Engineer: The target is a BTB domain-containing protein from Glomeraceae: MSVIQEIPAPYFVSLLHEEGSNYFNNKSHAFELKVEGLDRSFFVHLEYLTSQSTFFRDTLANVKEGDLVKIIVPSPETFEPIIEYLYFGNGDKWYDTMSPDNYNDVWENVQHLGLDEKARTICLAYYQNNLAIE

The starting nanobody, numbered sequentially along its chain, is: EVQLVESGGGLVQPGGSLTLSCAASGSTFSLYAMAWYRQAPGKKRELVAGIYRLGLPIYMDSVKGRFTISRDNAKNSVYLQMNSLRAEDTAVYYCAALEFTDDLSVKLYWGQGTLVTVSS

Predicted starting complex, target first:
Amino acid sequence: MSVIQEIPAPYFVSLLHEEGSNYFNNKSHAFELKVEGLDRSFFVHLEYLTSQSTFFRDTLANVKEGDLVKIIVPSPETFEPIIEYLYFGNGDKWYDTMSPDNYNDVWENVQHLGLDEKARTICLAYYQNNLAIE
Amino acid sequence: EVQLVESGGGLVQPGGSLTLSCAASGSTFSLYAMAWYRQAPGKKRELVAGIYRLGLPIYMDSVKGRFTISRDNAKNSVYLQMNSLRAEDTAVYYCAALEFTDDLSVKLYWGQGTLVTVSS
Repeated sequence: MSVIQEIPAPYFVSLLHEEGSNYFNNKSHAFELKVEGLDRSFFVHLEYLTSQSTFFRDTLANVKEGDLVKIIVPSPETFEPIIEYLYFGNGDKWYDTMSPDNYNDVWENVQHLGLDEKARTICLAYYQNNLAIE
Repeated sequence: EVQLVESGGGLVQPGGSLTLSCAASGSTFSLYAMAWYRQAPGKKRELVAGIYRLGLPIYMDSVKGRFTISRDNAKNSVYLQMNSLRAEDTAVYYCAALEFTDDLSVKLYWGQGTLVTVSS
């Protein structure tokens, strides 16, 4: 007899972040992600993306190990720090990649990818600390 | 809705080995991350090991190096190989299937459990 239980994603995501160093840049159990406008690919792991992004949840529903998935994002040049954040959960490190010049690009990527509340809060903190006058 | 049936539990001596199996039916197995949980008498149910849809495993510290999780999508099955068993591994072991929802929550579907007793 199966019993359904629902848990918040932050608990599940924290388990992924604890293992991030074992899997970041590891091709094992990965698929290839190609971002239009970048000359490189990322080798990434399904739940690191789908647990933290509604865009990836929807886009990667049928992906298999070793697949090539191509995507378009608003800002290819600010994308890689987001992938690193999805693996480690290091908000301070990601925050430090933002600047007045690139903030809007980062925010457009965050909105496009449908990142979770924690990611959005990091971006809003950057805005409040560095760009907001009021 | 996925249905899960565990098997392979039993009595084993300390230092021994046991393989648990979990067969899934009633849904598309490859869409689920899978996990083993356990519950000892008087304690809450705790995660032991998980395996993501593409085979990425995770282990709790208490079982790292002793337990191995694997999945076979063709057989709709997940396995837990338990080696170097200890008395504190005695518990009812539950298979779980994990489904991400549209709002990024995780639903867990449980099997009925299989008893593992590690005793002399």

Analyst: All structures and binding effects here are computed predictions, not laboratory measurements.

Engineer: What does R53K do? In CDR2, Arg53 lies against target Leu46 and hydrogen-bonds with Glu47 and the Ala61 backbone.

Analyst: It ranks far worse than the start, with no reliable pose. Lysine keeps the charge, so arginine's reach and branched hydrogen-bonding group probably matter.

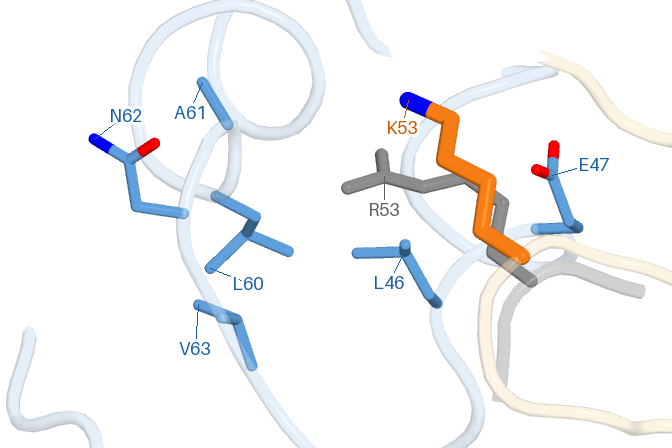
R53K, with the old side chain gray, the new one orange, and target residues including Leu46, Glu47 and Ala61 blue. Dashes in these pictures mark polar contacts in a single prediction; the discussion ignores those that don't recur across predictions.

Engineer: And F100H in CDR3? Phe100 rests on target Phe12, Glu47 and Ser51.

Analyst: It comes out behind in the prediction and cannot be placed confidently. A smaller, more polar ring may suit the target's Phe12 poorly.

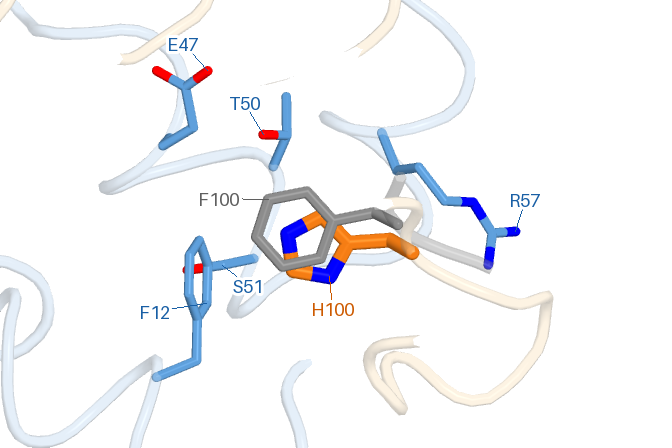
F100H beside target Phe12, Glu47 and Ser51.

Engineer: What about F100R, at that same patch?

Analyst: That also ranks worse, and its placement is uncertain. Target Glu47 offers an opposite charge, but that apparently cannot replace aromatic packing.

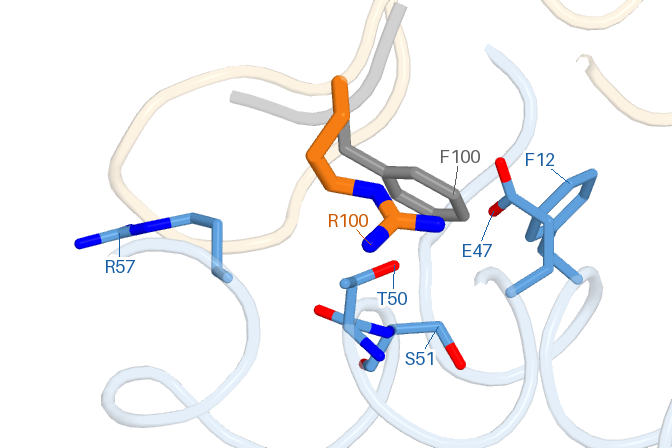
F100R near target Phe12, Glu47 and Arg57.

Engineer: How does L54K fare? Leu54 touches target Leu46, Val63, Lys64 and Glu65, while its backbone bonds to His29.

Analyst: The modelled interaction gets much weaker, with no dependable pose. Lysine may bring charge into a partly greasy site, close to the target's own Lys64.

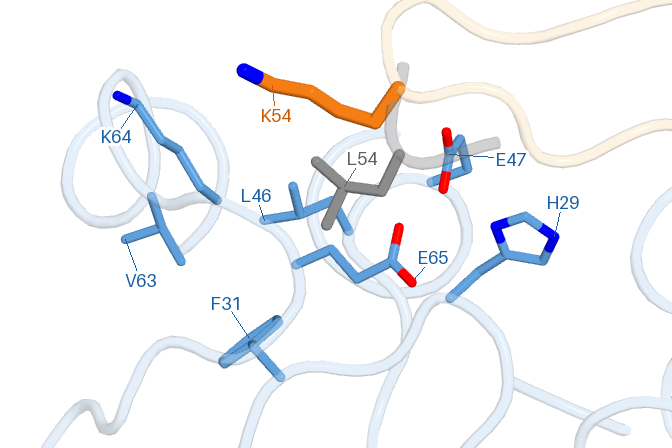
L54K among target Leu46, Val63, Lys64 and Glu65.

Engineer: Suppose L54D comes with L108Q. Leu108 touches target Ile7 and pairs backbones with Gln5.

Analyst: This candidate ranks worse, and its contacts are unresolved. Charge at position 54 may again be unwelcome, but the mutations' effects cannot be separated.

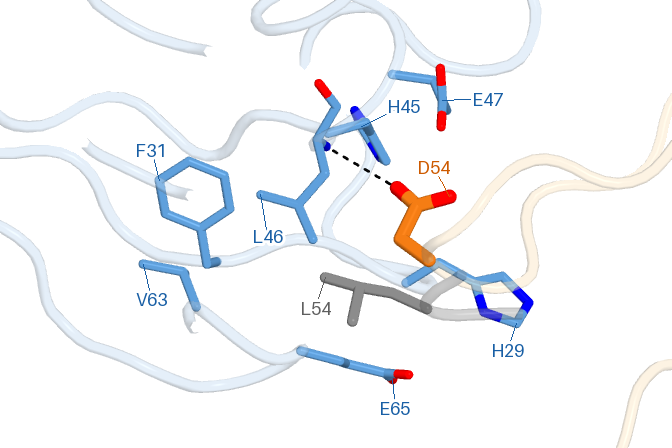
L54D near target His29, Leu46 and Glu65.

Engineer: What of Y52L with K107L? Tyr52 contacts target Leu16 and Glu47, and Lys107 lies against Glu6.

Analyst: The pair comes out ahead in the prediction and becomes the current lead. Leu52 meets target Phe12 and Glu47, Leu107 stays on Glu6, and binder Ser105 gains a hydrogen bond to that glutamate. Nonpolar packing on Phe12 may help, though neither mutation is isolated.

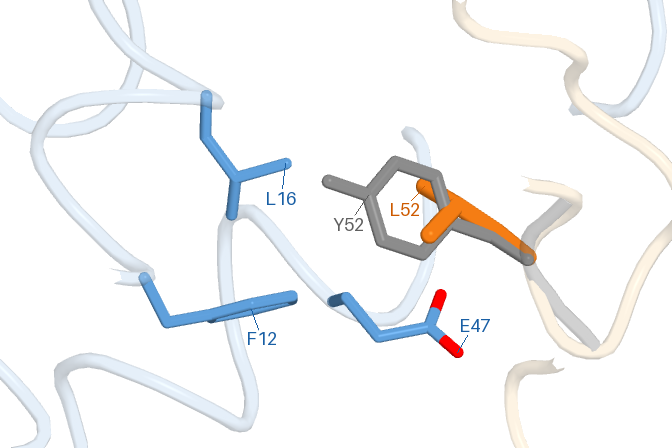
Y52L beside target Phe12, Leu16 and Glu47.

Engineer: On that lead, what does V106A do? Val106 touches target Ile7 and pairs with its backbone.

Analyst: It ranks about the same and is not kept. Alanine retains both contacts, suggesting the backbone matters most here. Target Glu6 loses its bond to binder Ser105, but also a potentially repulsive neighbour, binder Asp103.

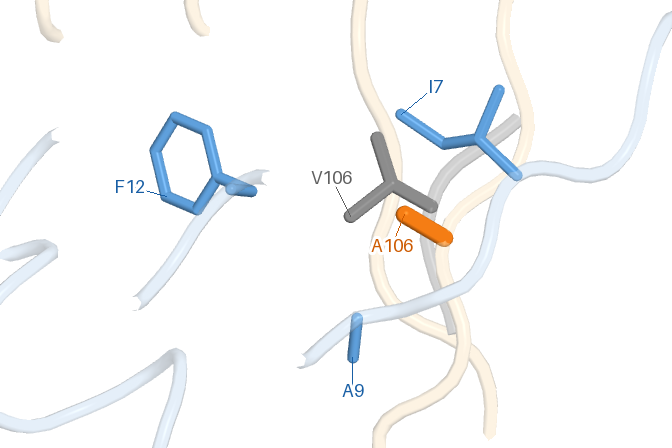
V106A near target Ile7, Ala9 and Phe12.

Engineer: And L56I with D103Y? Leu56 sits against target Tyr23, His29 and His45, while Asp103 is near Glu6.

Analyst: The prediction is essentially level, so the lead stays. Ile56 keeps those partners, and Tyr103 finds no lasting contact. Any relief of repulsion may be offset by lost backbone hydrogen bonds at binder Gly55 and Pro57, and by Phe100 leaving target Glu47.

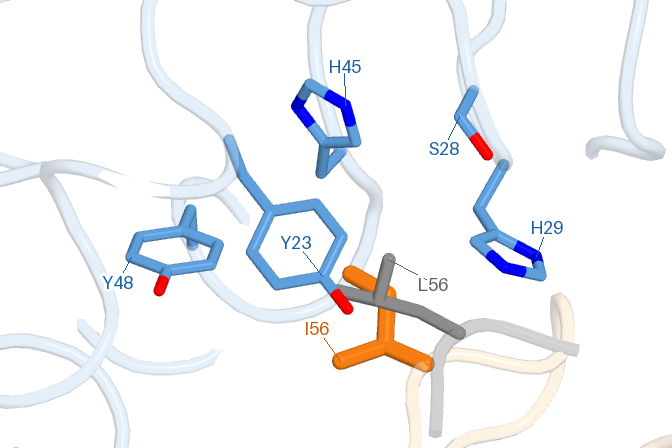
L56I against target Tyr23, His29 and His45.

Engineer: How about I58N with F100M? Ile58 touches target Glu19, and Phe100 touches target Phe12 and Glu47.

Analyst: They are predicted to weaken binding greatly, and no trustworthy pose emerges. That fits the earlier Phe100 replacements, although making position 58 polar could also contribute.

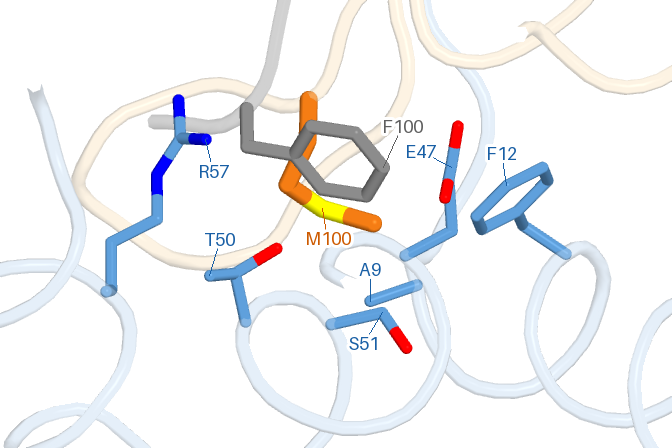
F100M near target Phe12, Glu47 and Ser51.

Engineer: What happens with L104F? In the current lead, Leu104 only grazes target Ala9, Thr50, Ser51, Arg57 and Asp116.

Analyst: The modelled interaction gets stronger, and the mutation is carried forward. Phe104 settles against target Gln52, Ser53, Thr54, Leu115 and Asp116, and pairs backbones with Ala9. The broad ring probably fills space that leucine leaves open, outweighing binder Asp102's new proximity to target Asp58.

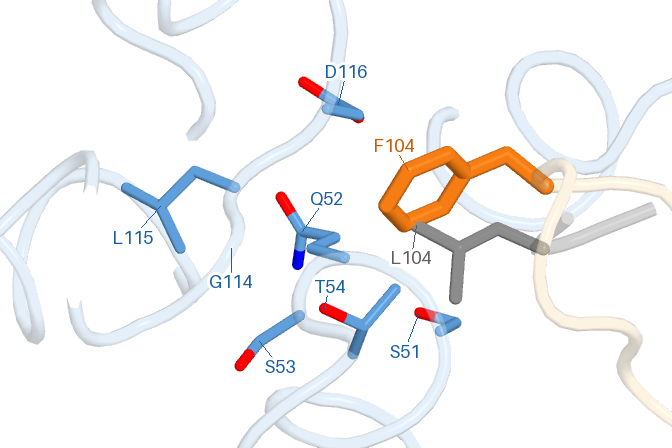
L104F among target Gln52, Thr54, Leu115 and Asp116.

Engineer: Consider L56H with P57Y. Leu56 contacts target Tyr23, His29 and His45, and Pro57's backbone bonds to that tyrosine.

Analyst: This candidate falls far behind in the prediction. The same contacts persist, so they do not explain the drop. Losing proline's rigidity or leucine's nonpolar surface might be responsible.

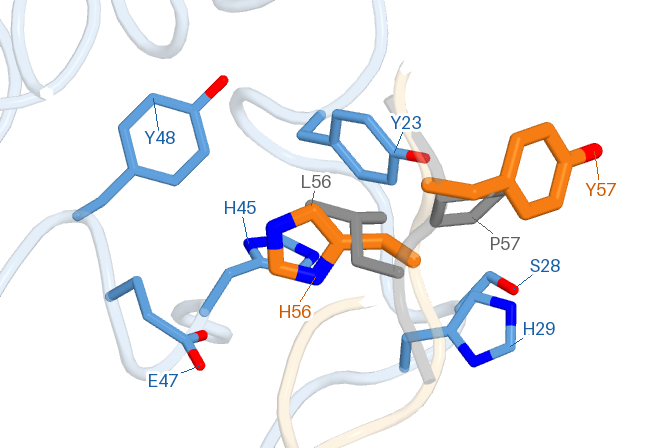
L56H and P57Y near target Tyr23, His29 and His45.

Engineer: And V106W with L108N? Both old side chains touch target Ile7, Val106 also reaches Ala9, and their backbones pair with Ile7 and Gln5 respectively.

Analyst: It ranks worse. The backbone pairing survives, Asn108 touches target Gln5 and Ile7, and Trp106 reaches Ala9, Phe12 and Ser51. Binder Leu52, Leu98 and Phe100 all lose target Phe12, so the bulky indole may be displacing them, though Asn108 could share the blame.

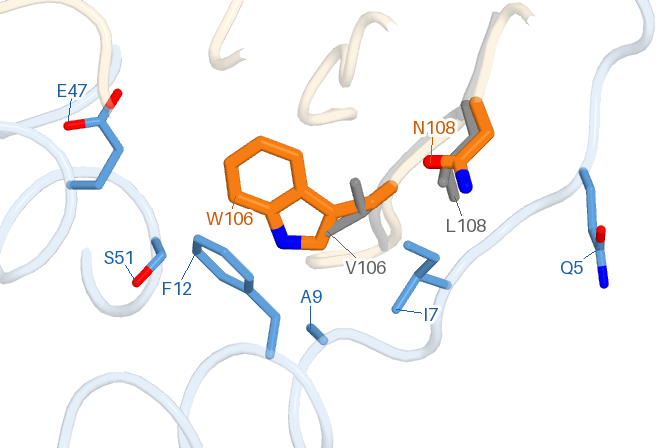
V106W and L108N beside target Gln5, Ile7, Ala9 and Phe12.

Engineer: What does L54F change? Leu54 now lies against target Leu46, Lys64 and Glu65, with its backbone bonded to His29.

Analyst: The ranking hardly moves, so leucine stays. Phenylalanine keeps those contacts and adds packing against target His29 and Val63. The site seems to accept either hydrophobic residue without rewarding extra bulk.

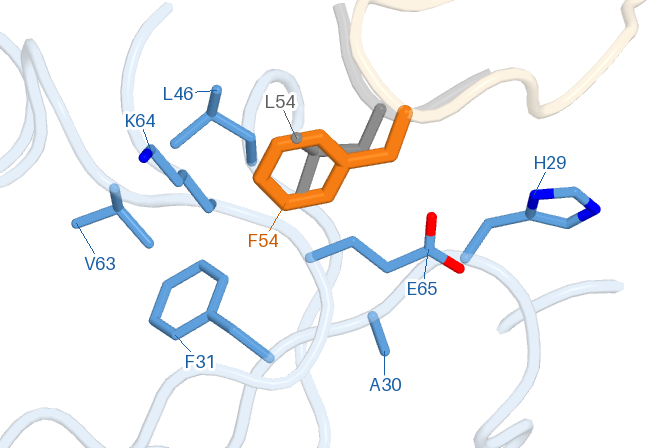
L54F among target His29, Leu46 and Val63.

Engineer: What about L56M with L108D? Leu56 still meets target Tyr23, His29 and His45, and Leu108 meets Ile7 and the Gln5 backbone.

Analyst: Predicted binding is about unchanged, and neither is kept. Met56 additionally reaches target Glu19 and Tyr48, while Asp108 preserves leucine's contacts and adds packing on Gln5. Leucine seems dispensable at 108, unless the mutations offset each other.

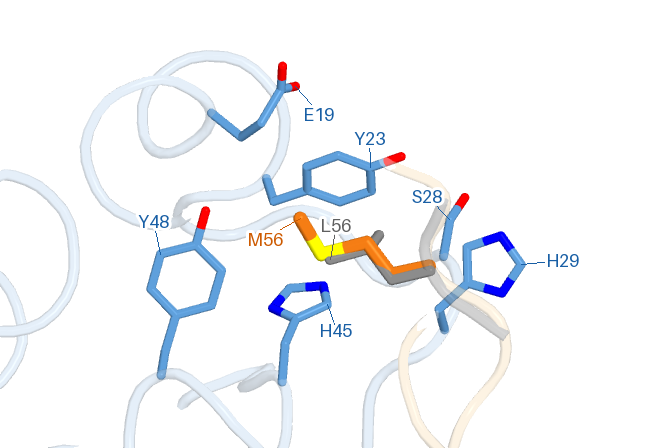
L56M near target Glu19, Tyr23, His45 and Tyr48.

Engineer: And L108A alone, replacing that leucine beside target Gln5 and Ile7?

Analyst: It ranks better and becomes the current lead. The backbone pairing shifts: Ala108 now bonds to target Ile7, and Val106 to Ala9. Binder Tyr37 gains contacts with target Ala9 and Pro10, and binder Ala33 with Glu47. Meanwhile, Phe104 loses its bond to target Ala9, and Ser105 its bond to Glu6. The small side chain probably lets the target's N-terminal segment settle closer to the framework.

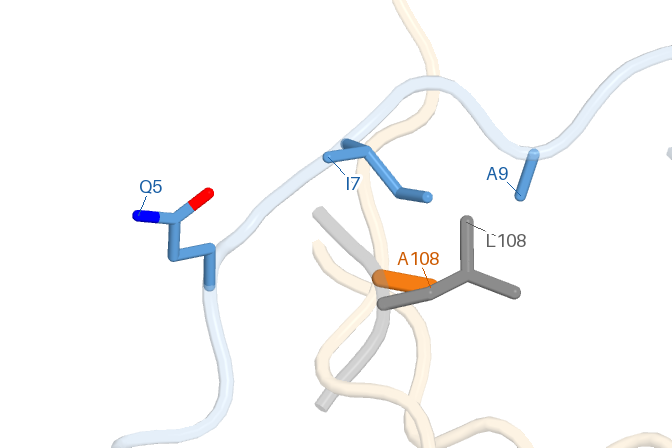
L108A beside target Gln5, Ile7 and Ala9.

Engineer: Which candidate is best overall?

Analyst: The one carrying Y52L, L104F, K107L and L108A, which ranks far better than the start and has a confidently predicted interface: EVQLVESGGGLVQPGGSLTLSCAASGSTFSLYAMAWYRQAPGKKRELVAGILRLGLPIYMDSVKGRFTISRDNAKNSVYLQMNSLRAEDTAVYYCAALEFTDDFSVLAYWGQGTLVTVSS

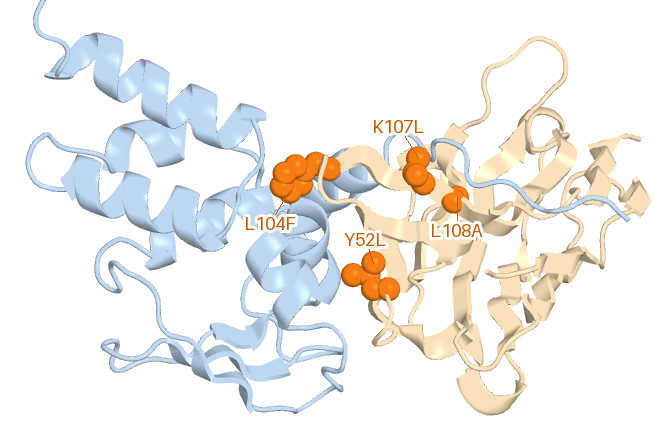
The final complex, with the target pale blue, the binder pale orange and the mutated side chains as orange spheres.

Engineer: So what does this target want from a binder?

Analyst: The predictions favor a hydrophobic cluster around target Phe12, supplied by binder Leu47, Leu52, Ile58, Leu98 and Phe100. In CDR2, they favor arginine at 53, reaching the target's Ala61 backbone, and nonpolar residues at 54 and 56, near target His29. In CDR3, they favor phenylalanine at 100, another at 104 against target Gln52 to Thr54 and Leu115, and a small alanine at 108, with the backbones of 106 and 108 pairing along the target's N-terminal segment.

They argue against replacing Arg53 or Phe100 and against charge at 54. Less certainly, because these mutations come in pairs, they discourage great bulk at 106 and combining histidine at 56 with tyrosine at 57. Extra contacts alone do not guarantee stronger predicted binding.